Engineer: The target is a pyruvate/ketoisovalerate oxidoreductase catalytic domain-containing protein from Bacteria candidate phyla: MNKNFNIVILGVGGQGLMTLLRVLSEAAFANGLDVKTSELHGLSQRGGSVSVYIRFGDKVWSPLAPQGQADLIIALEQQEALNGLYFANKETVFLVNQYETPTLAQSANQAEIEAELRKITEKVNFLPASELCQKQLANEVVSGVYLLGYALNNGYLPLKKETVIEAIKKTMPEKYQDLNIKALSLP

The starting design is a 67-residue minibinder: FDLEKILKKAGLTEEDFEEMLEKADEEDDFRVYQYIYEVENSKDPEVKRIFKEQFLEFLRELKKKNQ

Backbone model:
């Protein structure tokens, strides 16, 4: 039995948590994999934080988001990355968008956030995904899809890019599909 | 989910919201879709409540921007 792949996505509403969950689930399903998901809240000191947990593999018995079991953690804004510590182990890859939600409290600066993550894993990547999406696509809100593209390109996500493109086409409104495919391909 | 109740709390008519959607479309503003989708597709009642509150705040900010 192959080990399942576990993804945690951290953020707040409007950042595309459920959209990314749907794309990843569809892509894994198209590869013949079993998929389970769960939603998490109450892990944040900031209030309003939400996390989604996606597991896929040959057979997934439970949607549970167990402590220390994440292979990949995507933080859609950098303060939210601290909530990923619960799920992380020494092999966990962090992809952290260098973005701060303007209306939410800050507990740490970027260097402090990075230092906390590096206590657990050396595989920490801070990325200016929102800035790059704004500069290149005039649309910073597709930064989550940019992060998926980065994960694919670096082998951090065991899915085929073509399958993820097809999942975007199957799950997103037609008018936004091209924008999101561009974001996926930008890294 | 009850979009009319959220719009009412934001002080928006259906006509106001339709204009917001048209402008968001012109600007390729994917966020309106993301908020609606998240409220509609969250399964956890507390997560759904959090998304509704954040959508309401987004609508209020968008209303101010469009005045």
């Amino acid at each position: 039995m192959n080990k399942n792949f576990n993804i945690v996505i951290l953020g707040v509403g409007g950042q595309g948590l459920m959209t990314l969950l749907r794309v990843l689930s569809e892509a894994a399903f198209a590869n013949g994999l079993d998929v389970k998901t769960s939603e998490l809240h109450g892990l944040s000191q900031r209030g309003g934080s939400v996390s989604v947990y996606i597991r896929f593999g040959d057979k997934v018995w439970s949607p549970l988001a167990p402590q220390g079991q994440a292979d990949l953690i995507i933080a859609l804004e950098q303060q939210e990355a601290l909530n990923g510590l619960y799920f992380a182990n020494k092999e966990t890859v962090f992809l952290v968008n260098q973005y701060e939600t303007p209306t939410l409290a800050q507990s740490a600066n970027q260097a402090e956030i990075e230092a906390e993550l590096r206590k657990i894993t050396e595989k920490v990547n801070f990325l200016p995904a929102s800035e790059l999406c704004q500069k290149q696509l005039a649309n910073e809100v597709v930064s989550g899809v940019y992060l998926l593209g980065y994960a694919l390109n670096n082998g951090y996500l065991p899915l085929k890019k073509e399958t993820v493109i097809e999942a975007i086409k199957k799950t997103m409104p037609e008018k936004y599909q091209d924008l999101n495919i561009k974001a996926l391909s930008l890294p | 989910f009850d979009l009319e109740k959220i719009l009412k709390k934001a002080g928006l008519t259906e006509e106001d919201f339709e204009e917001m959607l048209e402008k968001a479309d012109e600007e390729d503003d994917f966020r309106v879709y993301q908020y609606i989708y998240e409220v509609e597709n969250s399964k956890d009642p507390e997560v759904k409540r959090i998304f509704k509150e954040q959508f309401l705040e987004f609508l209020r900010e968008l209303k101010k921007k469009n005045q």

Where does it sit?

Analyst: Its third and fourth helices cover the target's glycine-rich loop, Gly13 to Gly16, and nearby Met18. The target's Glu39, His41 and Val50 lie on one side, with Asn139, Val141, Lys175 and Tyr176 on the other. However plausible, every structure and outcome here is computed, not measured.

Engineer: The first step is D28Q. The binder's Asp28 hydrogen-bonds through its backbone to the target's Asn139. Any binding benefit?

Analyst: None. It's a large predicted liability, with no reliable bound arrangement. Losing the side chain's charge doesn't obviously explain that, since the contact is through the backbone.

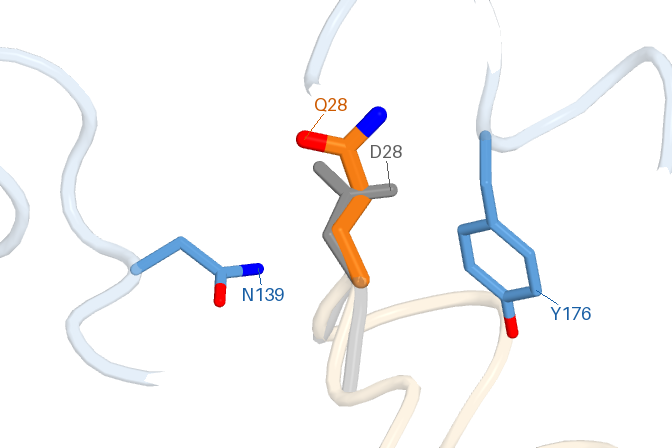
D28Q overlaid on the earlier pose near Asn139 and Tyr176, with the old side chain gray, the new one orange and target residues blue. Each close-up shows one of several predicted models, with close polar atoms joined by dashes; the text counts only contacts that most of the models share.

Engineer: The binder's loop residue Asp44 rests against the target's Glu39 and makes a backbone hydrogen bond to it. Is D44N an upgrade or a downgrade?

Analyst: A steep predicted downgrade, leaving the binder's placement uncertain. Aspartate may help shape this loop, but the contacts don't establish that.

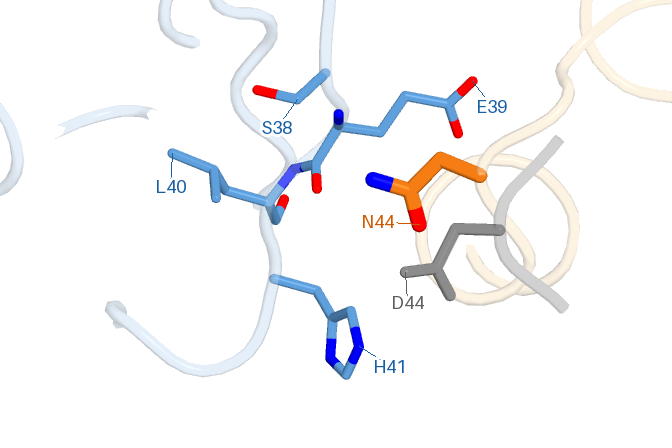
D44N overlaid on the earlier pose near the target's Glu39 and His41.

Engineer: Asp29, in the binder's third helix, only grazes the target's Tyr176. In what direction would D29E move binding?

Analyst: Sharply upward in the prediction, making this the current lead. Glu29 forms a salt bridge with the target's Lys175, probably thanks to its extra reach. The binder's Asp25 gives up that partner, Asp28 loses its bond to the target's Asn139, and Glu27 settles against the target's Asn139 and Glu140.

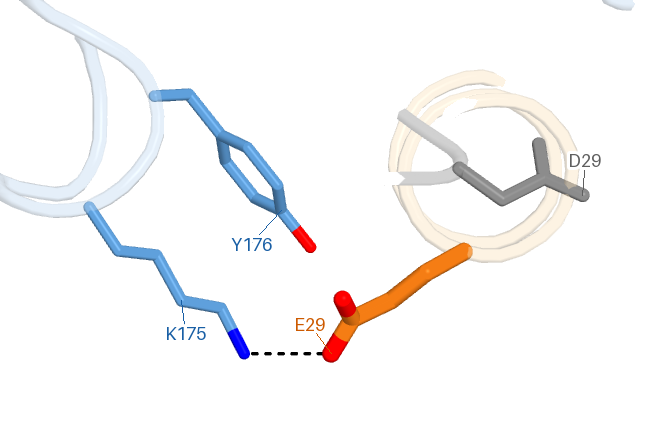
D29E with the target's Lys175 and Tyr176.

Engineer: That Glu27 also touches the target's Val141, and sits close to the like charge of Glu140. After E27I, does the binder attach better?

Analyst: No, it's predicted to attach less well. Ile27 finds no lasting contact, and the binder's Ser42 and Asp44 lose contacts with the target's Glu39. Despite small gains elsewhere, relieving the repulsion apparently doesn't cover those losses.

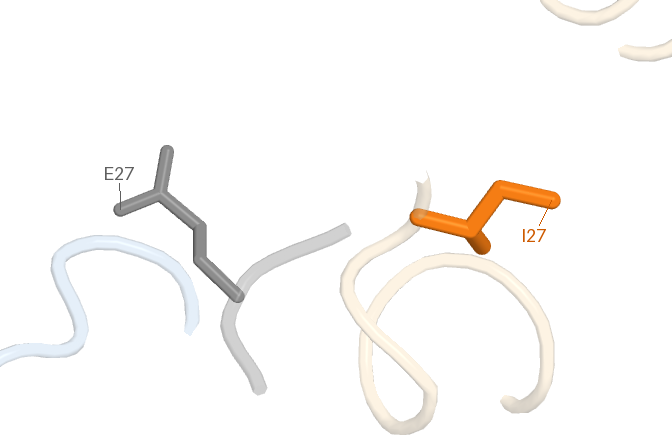
E27I, with the old binder overlaid on the new pose and no target residue near enough to draw.

Engineer: Does E27W, replacing that same glutamate, bring any benefit?

Analyst: None; it's a predicted liability. Trp27 lies against the target's Ala138, Asn139 and Leu179 and hydrogen-bonds to Ala138's backbone. But the same Glu39 contacts go, and the binder's Gln34 leaves the target's Gly14. The bulky ring may shift the binder's seating.

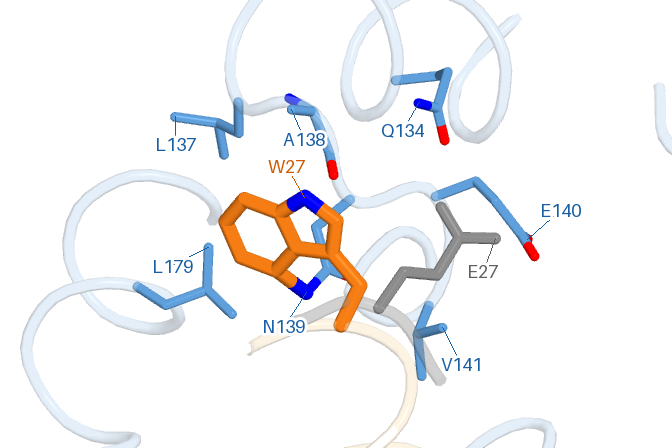
E27W among target residues including Ala138, Asn139 and Leu179.

Engineer: The binder's Ile50, in the fourth helix, lies against the target's His41 and Gly48. Is I50T an upgrade or a downgrade?

Analyst: A major predicted downgrade, with no dependable docking. Threonine is smaller and more polar, so it probably covers that patch poorly.

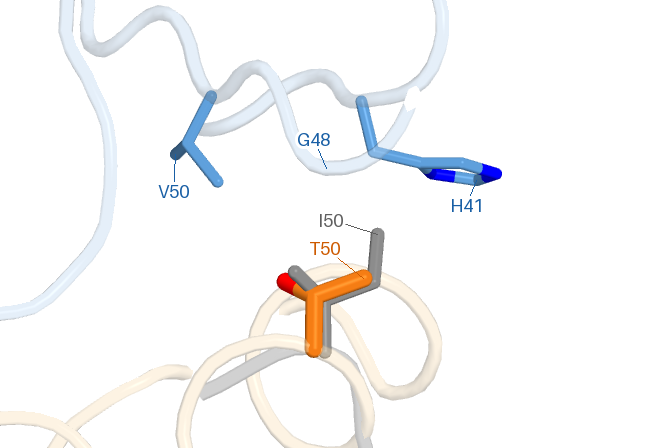
I50T overlaid on the earlier pose near the target's His41, Gly48 and Val50.

Engineer: The binder's Phe30 nestles against the target's Val141, Val142 and Tyr176. Which way would F30E move binding?

Analyst: Far downward, by prediction, and no convincing complex forms. Burying a charge among those hydrophobic side chains is likely costly.

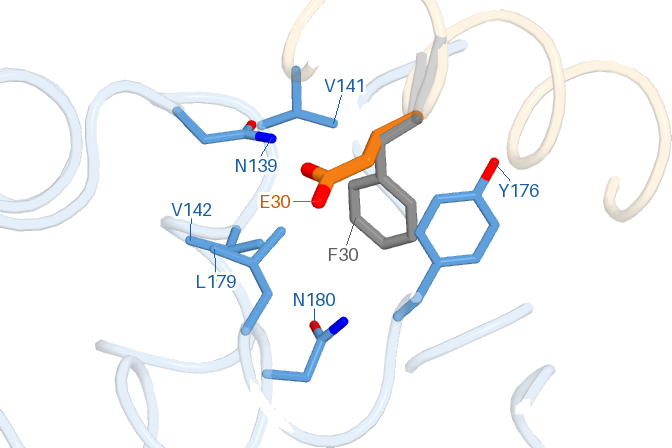
F30E overlaid on the earlier pose near the target's Val141, Val142 and Tyr176.

Engineer: Back to the binder's Asp44, beside the target's Glu39. Does it attach better after D44S?

Analyst: No, it's expected to attach far less well, again without a settled position. Serine keeps the backbone group that makes the bond, so the cause may lie in the loop's shape.

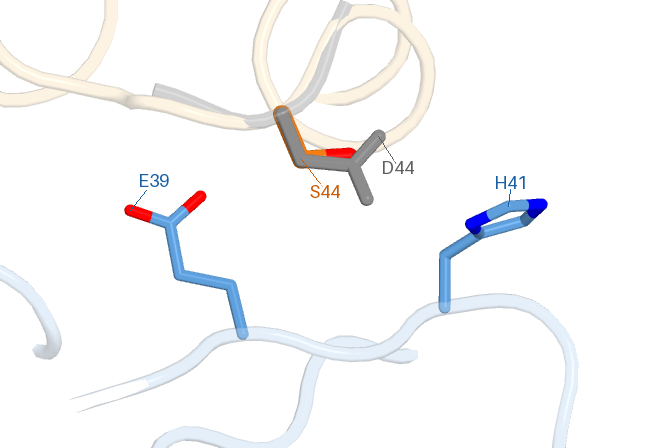
D44S overlaid on the earlier pose near the target's Glu39 and His41.

Engineer: The binder's Tyr33 leans on the target's Pro173 and Tyr176. Any benefit from Y33P?

Analyst: None. It's a severe predicted liability, and the binding mode becomes unclear. Proline removes the aromatic surface and probably disrupts the third helix too.

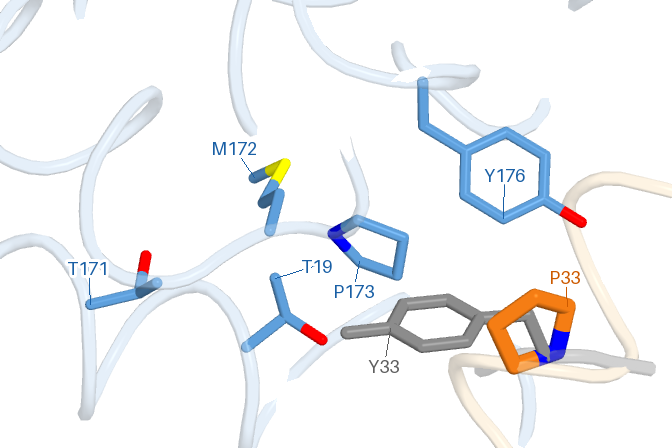
Y33P overlaid on the earlier pose near the target's Pro173 and Tyr176.

Engineer: F30Q puts a neutral amide where the binder's Phe30 meets the two valines and Tyr176 of the target. Upgrade or downgrade?

Analyst: A large predicted downgrade. Gln30 still touches Val141 and Tyr176 and hydrogen-bonds to the target's Asn139. That bond seems a poor trade for hydrophobic burial.

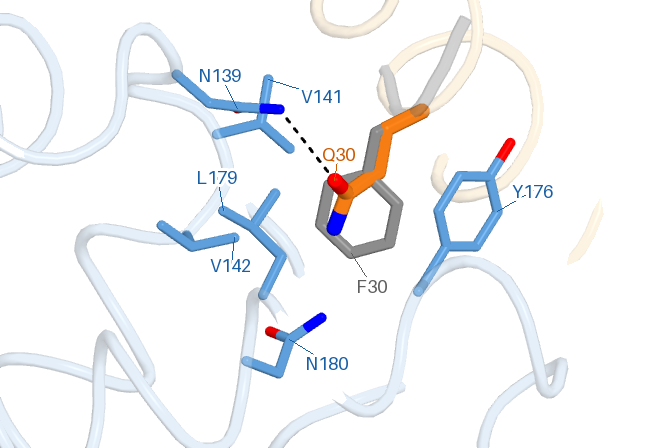
F30Q with the target's Asn139, Val141, Val142 and Tyr176.

Engineer: The binder's Arg31 contacts the target's Gly14 and Val141 and forms a salt bridge with Glu140. Where does R31S take binding?

Analyst: Steeply downward in the model, with no trustworthy placement. Serine is presumably too short for that packing, and it lacks the charge.

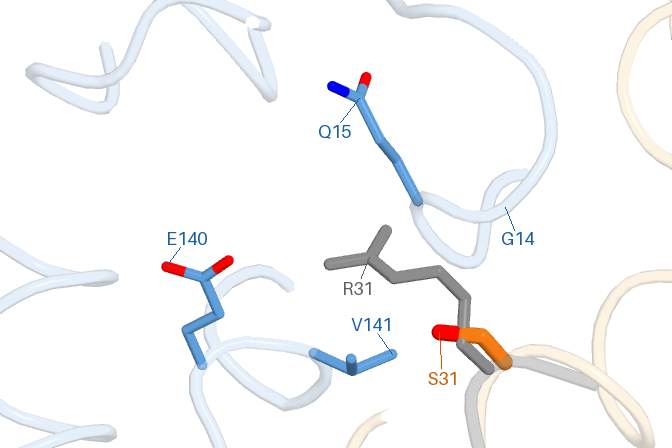
R31S overlaid on the earlier pose near the target's Gly14, Glu140 and Val141.

Engineer: This step combines E29N, F30N, E46Q and E57L. The binder's Glu29 pairs with the target's Lys175, Phe30 fills the hydrophobic patch, Glu46 touches the target's His41, and Glu57 has no regular partner. Does it attach better?

Analyst: No, predicted attachment is much poorer, and no clear complex emerges. Losing the salt bridge and making position 30 polar are both plausible causes, but the mutations can't be separated.

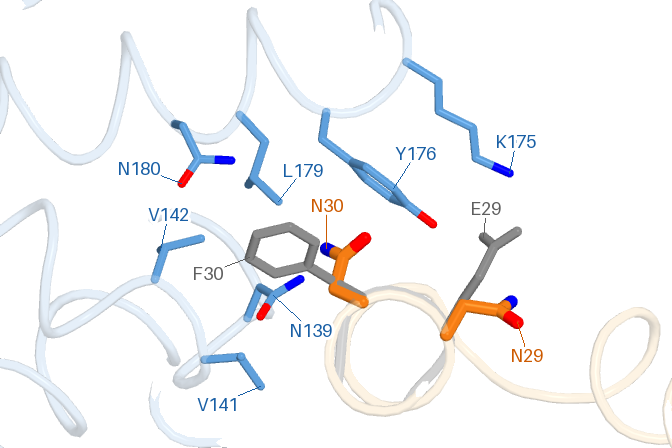
F30N and E29N overlaid on the earlier pose near the target's Val141, Lys175 and Tyr176.

Engineer: The binder's Tyr35 lies on the target's Gly13 and Gly14, hydrogen-bonding to Gly13's backbone. Any benefit from Y35F?

Analyst: Yes, a predicted benefit, and this becomes the current lead. Phe35 keeps both glycine contacts without the hydrogen bond. The binder's Gln34 gains contact with the target's Thr19, while Glu27 packs less against the target's Glu140. Perhaps the ring does the useful work and the hydroxyl doesn't repay the cost of shedding water.

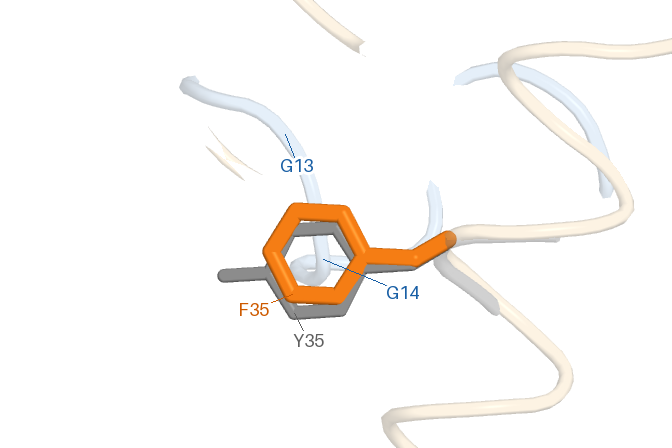
Y35F with the target's Gly13 and Gly14.

Engineer: Now E27Q, F30L, Q34F and E38D together, all in the third helix. Glu27 bonds to the backbone of the target's Glu140 despite their like charges, and Phe30 holds the hydrophobic patch. Gln34 touches the target's Gly14 and Gly16 and hydrogen-bonds to Thr19. Glu38 bonds to the backbone of the target's Gly14, Gly16 and Leu17. Upgrade or downgrade?

Analyst: A predicted upgrade, so all four enter the current lead. Gln27 keeps its bond without the repulsion, and Leu30 stays on Val141 and Tyr176. Phe34 covers Gly14, Gly16, Thr19 and Val141, while Asp38 bonds to the backbone of Gly14 and Met18. The binder's Asn41 gains contact with the target's Met18, and Arg31 loses its salt bridge. Less repulsion and more hydrophobic cover may both help, but no single mutation can take the credit.

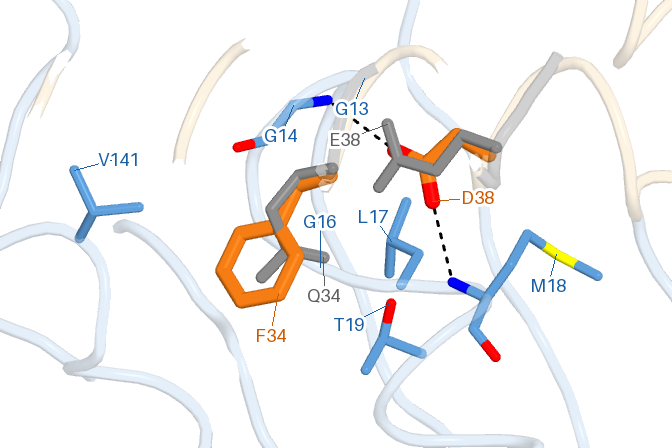
E38D and Q34F with target residues including Gly14, Met18, Thr19 and Val141.

Engineer: The binder's Glu46 rests on the target's His41. In what direction, if any, would E46D move binding?

Analyst: No direction; predicted binding stays about level, and the current lead keeps Glu46. Asp46 retains the contact and adds a hydrogen bond to His41, which may count for little if it competes with water.

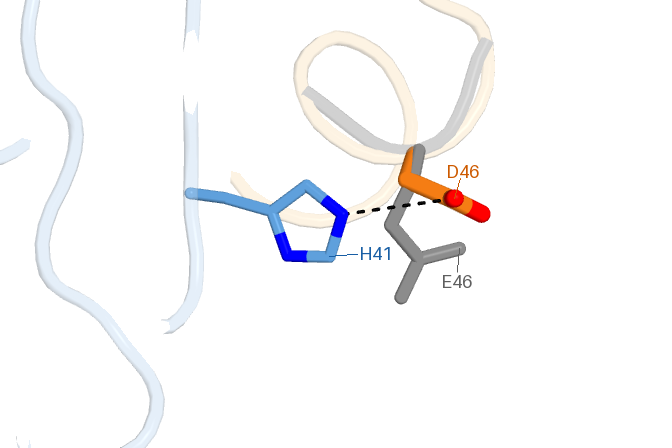
E46D with the target's His41.

Engineer: What about N41I, D44N, E46Y and I50W? The binder's Asn41 touches the target's Met18, Asp44 meets Glu39, Glu46 meets His41, and Ile50 meets His41 and Gly48. Does it attach better?

Analyst: No, it's predicted to attach less well. All four keep their partners, Asn44 adds a bond to Glu39's backbone, and Trp50 reaches the target's Gly47. The binder's Ser42 and Val47 gain contacts too, so the contacts don't explain the decline. Asn44 does allow a bound pose in this setting, unlike earlier.

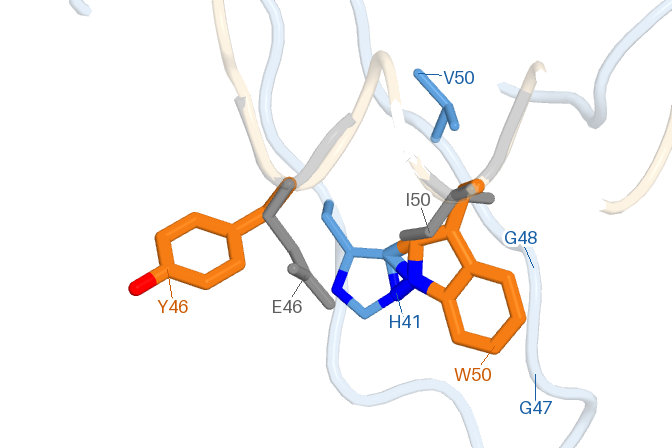
I50W and E46Y with the target's His41, Gly47, Gly48 and Val50.

Engineer: Which design comes out best overall?

Analyst: The one carrying E27Q, D29E, F30L, Q34F, Y35F and E38D. It has a confidently modelled interface and is predicted to bind far better than the start: FDLEKILKKAGLTEEDFEEMLEKADEQDELRVYFFIYDVENSKDPEVKRIFKEQFLEFLRELKKKNQ

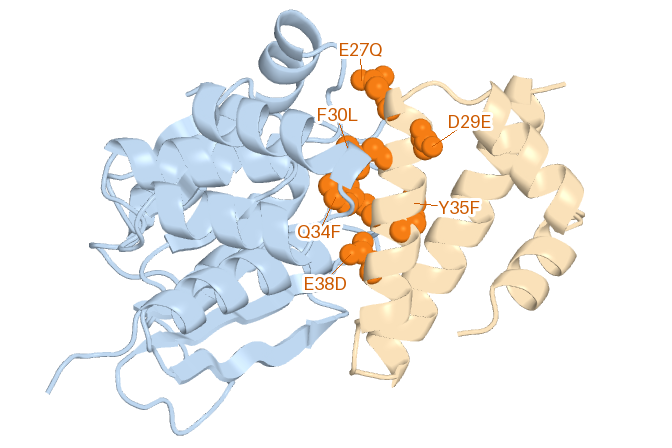
The final complex, with the target pale blue, the binder pale orange and the changed side chains as orange spheres.

Engineer: So what does this target want from a binder?

Analyst: The predictions favor glutamate at binder position 29 to reach the target's Lys175, a hydrophobic side chain at 30 against Val141 and Tyr176, and Tyr33 beside Pro173. Over the target's glycine-rich loop, they favor Arg31, phenylalanine at 35 and an acid at 38 accepting backbone hydrogen bonds. Gln27, Leu30, Phe34 and Asp38 are supported only as a set.

On the other flank, they favor keeping the binder's Asp44 by the target's Glu39 and Ile50 by His41, with either acid at 46. The binder's Tyr37, Val47, Phe51 and Gln54 also line the interface, but remain untested.

The predictions argue against polar residues at 30, threonine at 50, serine at 31, proline at 33, isoleucine or tryptophan at 27, glutamine at 28, and asparagine or serine at 44. An extra hydrogen bond alone is no sign of better predicted binding.